# Side-chain replacements in a nanobody against a MaoC family dehydratase

The target is a MaoC family dehydratase from Actinomycetes: MTPVPEPAGTRHLTLDTALAWAEVVDDRNPLHTDPEFAATTRFQRPIAHGSLLFALICDALQQGGAHHGDLTVRFRAPVPLGSTVALERDGAGVRLRCGDHRPVDVTWSPTPADPPSKEHSP

The starting nanobody, numbered sequentially along the chain: QVQLQESGGGLVQAGGSLRLSCAASGRTDGIFQMGWFRQAPGTEREFVAAIIWSSRRTYYADSVKGRFTISIDKAKNTVYLQMNSLKPEDTAVYYCAAAAQLSPNEFKLYWGQGTQVTVSS

The two are predicted to dock like this:
Amino acid sequence: MTPVPEPAGTRHLTLDTALAWAEVVDDRNPLHTDPEFAATTRFQRPIAHGSLLFALICDALQQGGAHHGDLTVRFRAPVPLGSTVALERDGAGVRLRCGDHRPVDVTWSPTPADPPSKEHSP
Amino acid sequence: QVQLQESGGGLVQAGGSLRLSCAASGRTDGIFQMGWFRQAPGTEREFVAAIIWSSRRTYYADSVKGRFTISIDKAKNTVYLQMNSLKPEDTAVYYCAAAAQLSPNEFKLYWGQGTQVTVSS
């Protein structure tokens, strides 16, 4: 098995997506899963789990052949459910875009000592 | 900062078994997922297995399903990979990985240094 060849394209994030993810990671915070609770907050709508967005970014890096390196993800703005996100190549890394916004800062620094890939050994 | 230390690699004949361990130390309270990847010479690193820390839900690459088992010991902050029915194709450096939430808005992926598994014919 090889890593997947290209970063995934777009993802439409729905309430069903959030409920399925909440079960997987055991995080049922109503901010992510309960539209009536979310309506009482400044966001007005449920927002995607940070861990879900992190997982999508990791998957996109792996699909693009990025296997080993330092990854840090910082969330600058929430991503409401109902949004469509795009995972795009950004040099050796990826970025996550939501419409014309970039709600997430992705810092990716590949490790130069990846022994089996090209450029070979240090 | 999280440090991951793999152990348990070695040389084994085809059909044999090995158990890998990966102990997490440092600021481990934010870890929500751990897993294993492997990389053979001349290939790209590939996913092997992952486990969700809280629910213990597991995921496996098709190539190892039914032969490998991932598990955790929460008291020791340790993830294990039990590898049975080993094949020469399983020969690789195995890397432990941990996903951690450092703050409400910051996530980080950590890697171990790897442990060599060699399966002879």
């Amino acid at each position: 098995m090889t890593p997947v060849p290209e970063p995934a394209g777009t993802r439409h994030l729905t309430l069903d997506t959030a409920l399925a993810w909440a079960e997987v990671v055991d995080d049922r915070n109503p901010l992510h899963t309960d539209p009536e609770f979310a309506a009482t907050t400044r966001f007005q709508r449920p927002i995607a789990h940070g861990s879900l967005l992190f997982a999508l970014i990791c998957d996109a890096l792996q699909q693009g052949g990025a296997h080993h390196g330092d990854l840090t993800v910082r969330f600058r703005a929430p991503v409401p459910l109902g949004s469509t996100v795009a995972l795009e190549r950004d040099g050796a890394g990826v970025r996550l875009r939501c419409g014309d916004h970039r709600p997430v800062d992705v810092t990716w620094s590949p490790t130069p000592a990846d022994p089996p890939s090209k450029e070979h050994s240090p | 900062q999280v440090q991951l230390q793999e152990s348990g690699g070695g040389l084994v004949q085809a059909g044999g078994s090995l158990r890998l361990s990966c102990a997490a130390s440092g600021r481990t309270d934010g870890i929500f997922q751990m897993g294993w990847f492997r990389q053979a010479p001349g290939t790209e690193r590939e996913f092997v297995a992952a486990i969700i820390w809280s629910s213990r839900r597991t995921y496996y690459a098709d190539s190892v399903k039914g032969r490998f088992t991932i598990s955790i010991d929460k008291a020791k902050n340790t993830v294990y990979l039990q590898m049975n029915s080993l094949k020469p194709e399983d020969t690789a450096v195995y890397y432990c990985a941990a996903a951690a939430q450092l703050s409400p808005n910051e996530f980080k992926l950590y890697w171990g240094q790897g442990t060599q598994v060699t399966v002879s014919s």

All structures and binding outcomes here are computed predictions, with no experiment behind them.

## Design 1: p.Ala99Pro and p.Phe107His

The p.Ala99Pro, p.Phe107His variant is predicted to bind far less strongly than the starting nanobody, which remains the current lead. In the binder's CDR3, Ala99 rests against target Phe54, while Phe107 nestles among target Gly50, Ser51, Phe54 and Phe75. The variant cannot be placed reliably on the target. Histidine may be too polar for this patch, or proline may distort the loop.

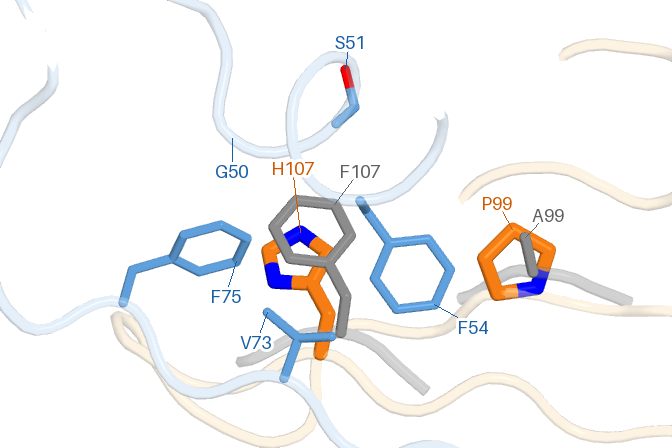
Close-up of p.Phe107His and p.Ala99Pro, old side chains gray and new ones orange, with target Gly50, Ser51, Phe54, Val73 and Phe75 in blue. In every panel, a dashed line is a polar contact in that particular model; the text counts only contacts that most of the models share.

## Design 2: p.Asn105Asp and p.Lys108Thr

p.Asn105Asp with p.Lys108Thr versus the current lead: much weaker predicted binding. In the lead's CDR3, Asn105 touches target Phe75 and pairs with its backbone, and Lys108 hydrogen-bonds to target Thr72. The pair makes the loop more negative, but no dependable complex emerges, so the cause stays unclear.

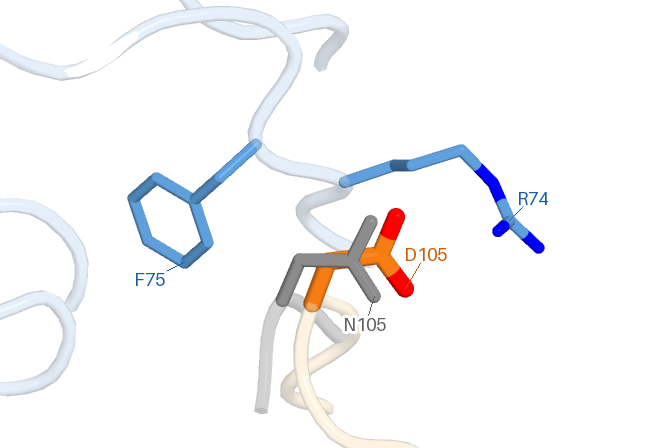
p.Asn105Asp beside target Arg74 and Phe75.

## Design 3: p.Phe107Glu and p.Lys108Ile

Swap in p.Phe107Glu and p.Lys108Ile and the nanobody is expected to end up a far weaker binder. Again its placement is uncertain. Glutamate would bring a charge into the largely nonpolar site Phe107 fills, and isoleucine has no polar side-chain group to offer target Thr72. Either could be costly.

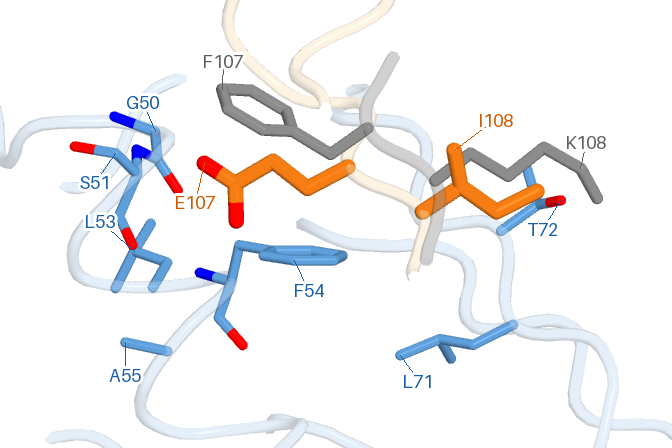
p.Phe107Glu and p.Lys108Ile laid onto the earlier design's pose, with target residues including Ser51, Phe54, Leu71 and Thr72.

## Design 4: p.Ser54His and p.Ala99Phe

Status of p.Ser54His with p.Ala99Phe: predicted affinity diminished versus the current lead. In CDR2, Ser54 hydrogen-bonds to the backbone of target Val25, whereas histidine only leans on target Asp26. Binder Phe99 reaches target Cys58 as well as Phe54, but the nanobody shifts and its Glu106 stops packing against target Arg74. The added bulk apparently does not repay these losses.

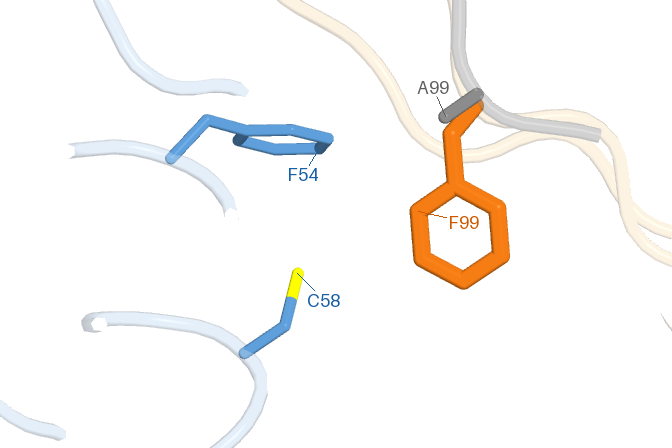
p.Ala99Phe with target Phe54 and Cys58.

## Design 5: p.Ser54Arg and p.Phe107Met

If p.Ser54Arg and p.Phe107Met are introduced, the predicted verdict for binding is improvement, and this design becomes the current lead. In a shifted pose, binder Arg54 lies against target Asp26 and bonds to its backbone, replacing serine's bond to Val25. Binder Met107, flexible and still hydrophobic, keeps phenylalanine's neighbors and its backbone hydrogen bond with target Val73. Either replacement could supply the gain.

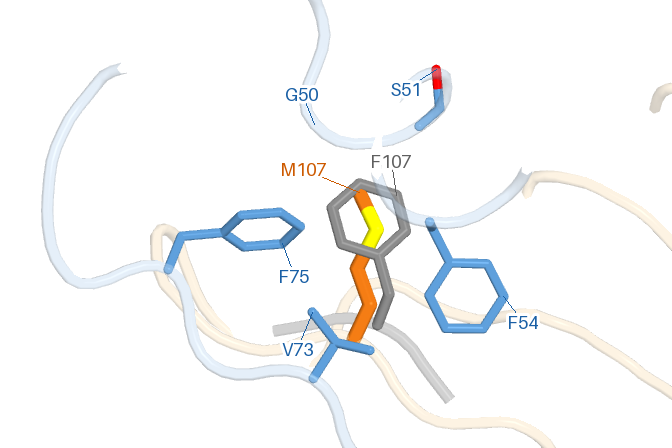
p.Phe107Met among target Gly50, Ser51, Phe54, Val73 and Phe75.

## Design 6: p.Arg54Tyr and p.Asn105Trp

The p.Arg54Tyr, p.Asn105Trp form is predicted to grip the target far less tightly than the current lead. Binder Tyr54 only grazes target Asp26, without arginine's hydrogen bond, and binder Arg57 leaves target Val24 as the pose moves. Trp105 keeps the backbone bond with target Phe75, but its large ring gains nothing. The visible losses point toward CDR2 without clearing tryptophan.

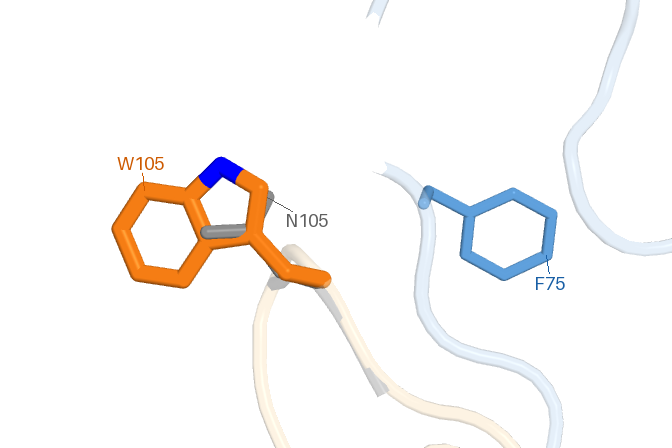
p.Asn105Trp next to target Phe75.

## Design 7: p.Asn105Tyr and p.Met107Ser

The p.Asn105Tyr, p.Met107Ser variant is expected to bind much less strongly than the current lead. Both positions keep their backbone bonds, and binder Lys108 gains packing against target Thr72. Ser107, however, reaches target Phe54 but loses methionine's contacts with Gly50, Ser51 and Phe75. A small polar side chain probably leaves this site underfilled.

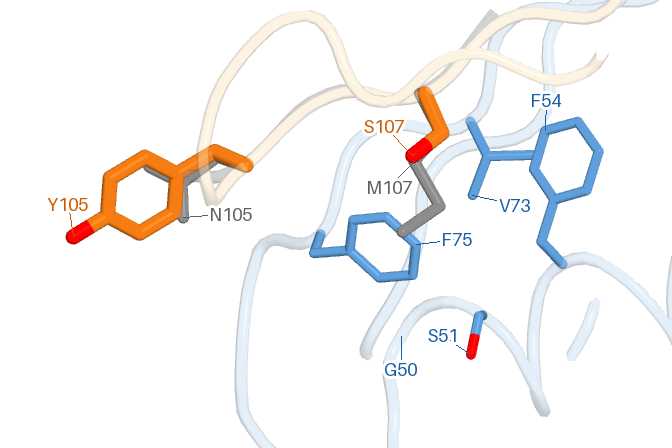
p.Met107Ser and p.Asn105Tyr with target Gly50, Ser51, Phe54, Val73 and Phe75.

## Design 8: p.Arg54Lys and p.Ser55Arg

p.Arg54Lys with p.Ser55Arg versus the current lead: weaker, as modelled. Binder Lys54 keeps the charge but scarcely meets target Asp26. Binder Arg55 forms a salt bridge with Asp26, yet gives up serine's bond to the target Val24 backbone and sits near the like-charged target Arg28. The pose shifts, and framework Glu44 loses its packing against target His67. The salt bridge seems insufficient compensation.

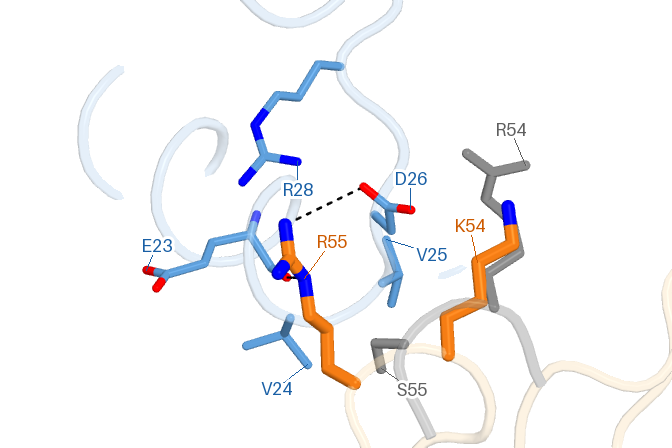
p.Ser55Arg and p.Arg54Lys near target Val24, Asp26 and Arg28.

## Design 9: p.Ser55Gly and p.Glu106Pro

Swap in p.Ser55Gly and p.Glu106Pro and predicted binding ends up weaker than the current lead's. Glycine removes the hydroxyl that bonds to target Val24. Proline in CDR3 still touches target Thr72 and Arg74, without glutamate's salt bridge. As the binder shifts, its Arg57 leaves Val24, and its Asn105 trades backbone pairing with target Phe75 for a different hydrogen bond there. With so much rearranged, no single cause stands out.

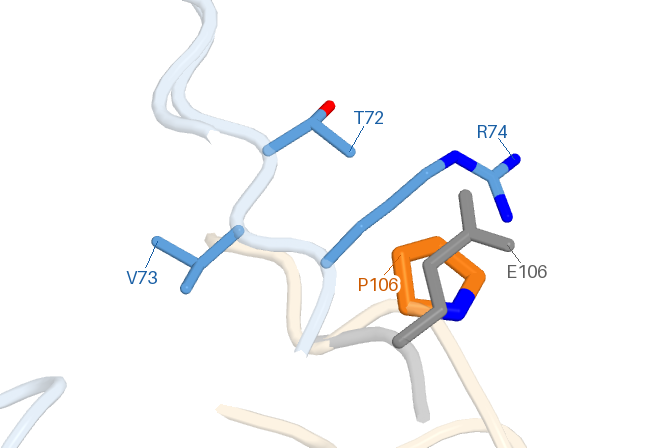
p.Glu106Pro alongside target Thr72, Val73 and Arg74.

## Design 10: p.Glu106Tyr and p.Met107Ile

Status of p.Glu106Tyr with p.Met107Ile: computed affinity diminished versus the current lead. Binder Tyr106 lies against target Thr72 and Arg74 but cannot form the salt bridge. Ile107 stays hydrophobic but loses target Ser51. Its branched shape may fit less well than methionine, though the two effects cannot be separated.

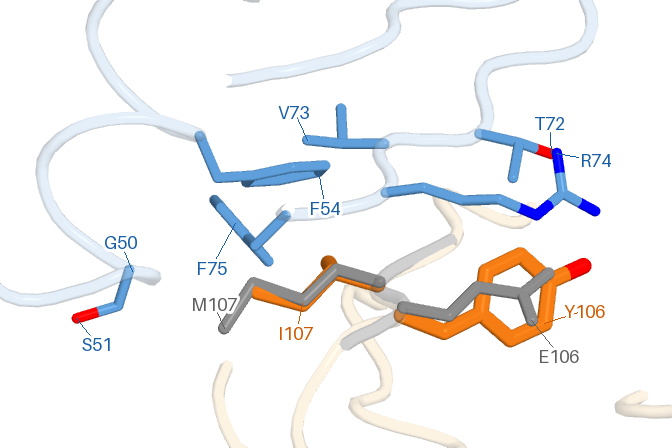
p.Met107Ile and p.Glu106Tyr with target residues including Ser51, Phe54, Thr72 and Arg74.

## Design 11: p.Ala99Val and p.Gln101Glu

If p.Ala99Val and p.Gln101Glu are introduced, the computed verdict is improved binding, and both join Arg54 and Met107 in the current lead. Valine offers target Phe54 a little more nonpolar surface than alanine. The pose adjusts, bringing CDR1 Phe32 onto target Val25 and taking Met107 off target Gly50. Binder position 101 has no stable contact before or after, so valine is the easier explanation, but the added charge may contribute.

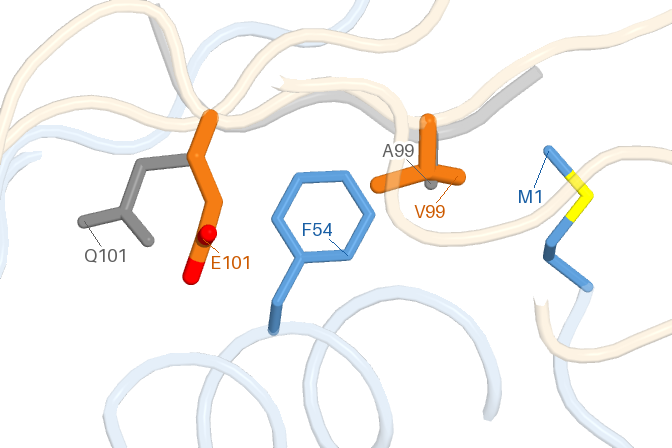
p.Ala99Val and p.Gln101Glu with target Met1 and Phe54.

## Design 12: p.Gln33Lys and p.Arg54Val

The p.Gln33Lys, p.Arg54Val form is modelled as gripping far less tightly than the current lead. In that lead, Arg54 has a salt bridge to target Asp26 as well as its backbone bond. Short, nonpolar valine keeps neither, and neighboring Ser55 loses its bond to target Val24. Position 33 in CDR1 makes no lasting contact either way, so the CDR2 losses look more relevant.

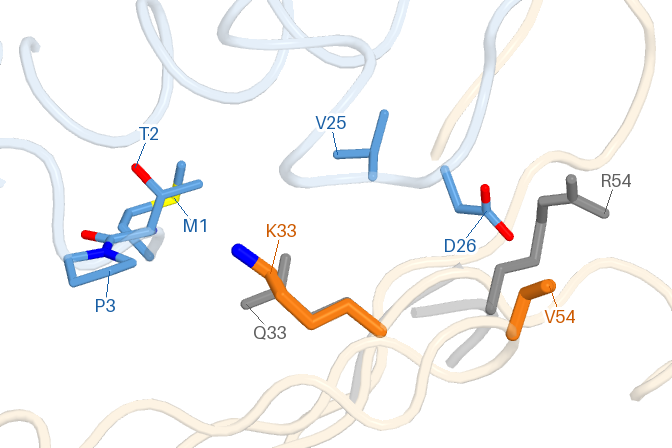
p.Arg54Val and p.Gln33Lys with target Met1, Thr2, Pro3, Val25 and Asp26.

## Design 13: p.Arg54Ser and p.Val99Ala

The p.Arg54Ser, p.Val99Ala variant is predicted to bind far less strongly than the current lead. Both replacements restore starting residues. Binder Ser54 returns to the target Val25 backbone, abandoning Asp26, and Ala99 still touches target Phe54. The binder shifts: its Met107 regains target Gly50 and its Arg45 bonds to target His68, but its Phe32 leaves Val25. This suggests that Arg54, Val99 or both matter considerably.

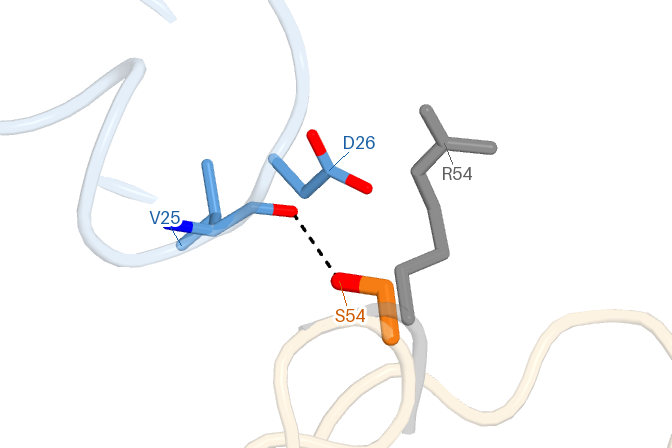
p.Arg54Ser beside target Val25 and Asp26.

## Design 14: p.Ser55Gly and p.Leu109Ile

p.Ser55Gly with p.Leu109Ile versus the current lead: much weaker expected binding. Glycine loses serine's bond to target Val24 and its contact with Val25, and may loosen CDR2. In CDR3, Ile109 preserves leucine's packing and backbone bond with target Leu71, although the pose moves. The missing serine is the likelier cause, consistent with design 9.

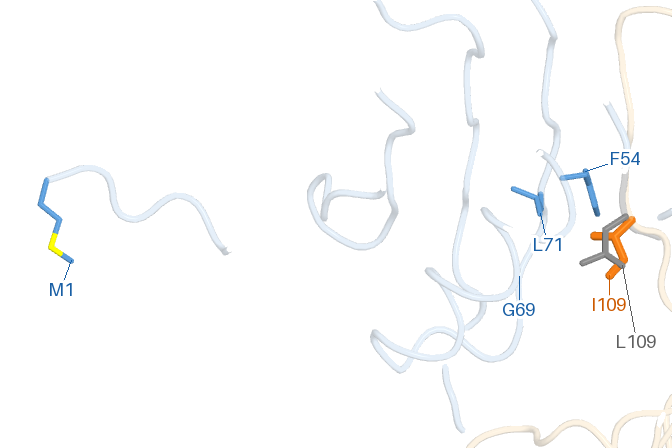
p.Leu109Ile with target Met1, Phe54, Gly69 and Leu71.

## Design 15: p.Arg54Glu and p.Pro104Gly

Swap in p.Arg54Glu and p.Pro104Gly and the nanobody is predicted to end up far weaker than the current lead. Binder Glu54 loses hold of target Asp26, plausibly through charge repulsion, and binder Ile52 slips off target Val25. In CDR3, Pro104 only brushes target Phe75. Glycine there gains a backbone hydrogen bond to target Arg74, but may make the loop floppier.

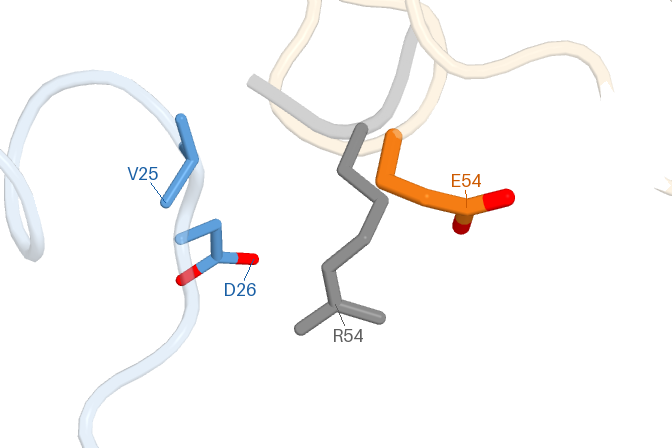
p.Arg54Glu near target Val25 and Asp26.

## Design 16: p.Tyr59Lys and p.Glu106Ile

Status of p.Tyr59Lys with p.Glu106Ile: predicted affinity improved, and both are carried into the current lead. CDR2 Tyr59 hardly reaches target Val24, and lysine has no consistent partner. In a shifted pose, binder Ile106 lies against target Arg74, giving up the salt bridge and the contact with Thr72. That bridge therefore appears dispensable, but the contacts do not explain the gain.

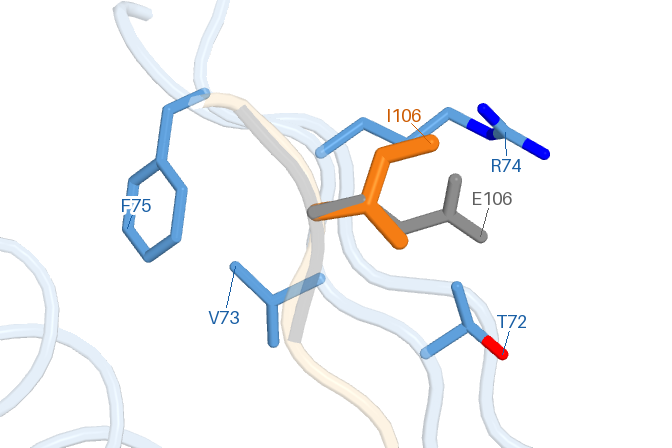
p.Glu106Ile alongside target Thr72, Val73, Arg74 and Phe75.

## Design 17: p.Arg54Trp and p.Val99Ile

If p.Arg54Trp and p.Val99Ile are introduced, the predicted verdict is severely impaired binding relative to the current lead. Tryptophan covers target Asp26 but lacks arginine's bond to its backbone. Binder Ile99 touches target Phe54 as valine does. The lost hydrogen bond is a plausible cause, though extra bulk at either position could also hurt.

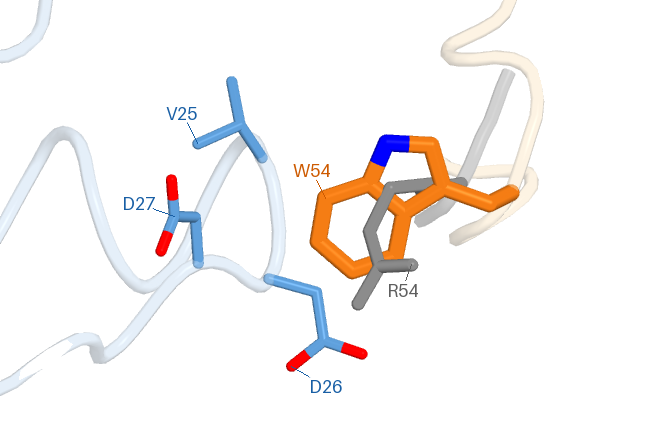
p.Arg54Trp with target Val25, Asp26 and Asp27.

## What this target wants from a binder

The best overall is design 16, predicted to bind far better than the start, with a confidently modelled interface. It carries p.Ser54Arg, p.Tyr59Lys, p.Ala99Val, p.Gln101Glu, p.Glu106Ile and p.Phe107Met.

Its sequence: QVQLQESGGGLVQAGGSLRLSCAASGRTDGIFQMGWFRQAPGTEREFVAAIIWRSRRTKYADSVKGRFTISIDKAKNTVYLQMNSLKPEDTAVYYCAAVAELSPNIMKLYWGQGTQVTVSS

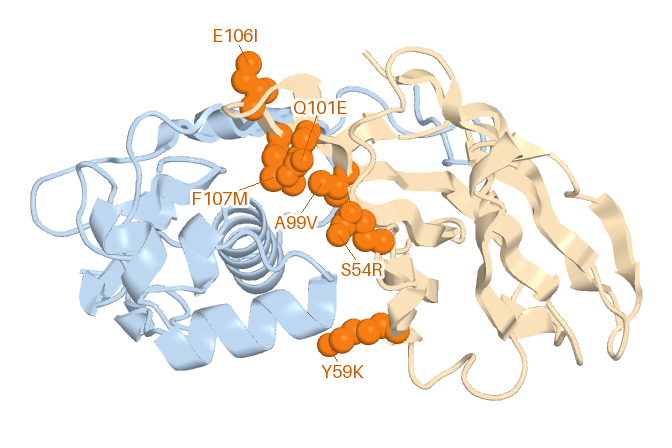
The whole final complex, target pale blue and binder pale orange, with side chains that differ from the start as orange spheres.

The predictions favor a CDR3 that pairs with the target's strand through the backbone: binder Asn105, Met107 and Leu109 with target Phe75, Val73 and Leu71, respectively. Position 107 does best with a sizeable hydrophobic side chain, here methionine, reaching target Ser51, Phe54 and Phe75. Position 99 suits a compact nonpolar one such as valine, and position 106 can meet target Arg74 without an acid.

In CDR2, they favor side chains that hydrogen-bond to the target's backbone, binder Arg54 to Asp26 and binder Ser55 to Val24, while binder Phe32 and Ile52 cover target Val25.

They disfavor replacing Arg54, even with lysine, as well as glycine or arginine at 55, proline or bulkier residues than valine at 99, and polar or charged residues at 107. Because every replacement is tested alongside another, these preferences for individual positions remain inferences.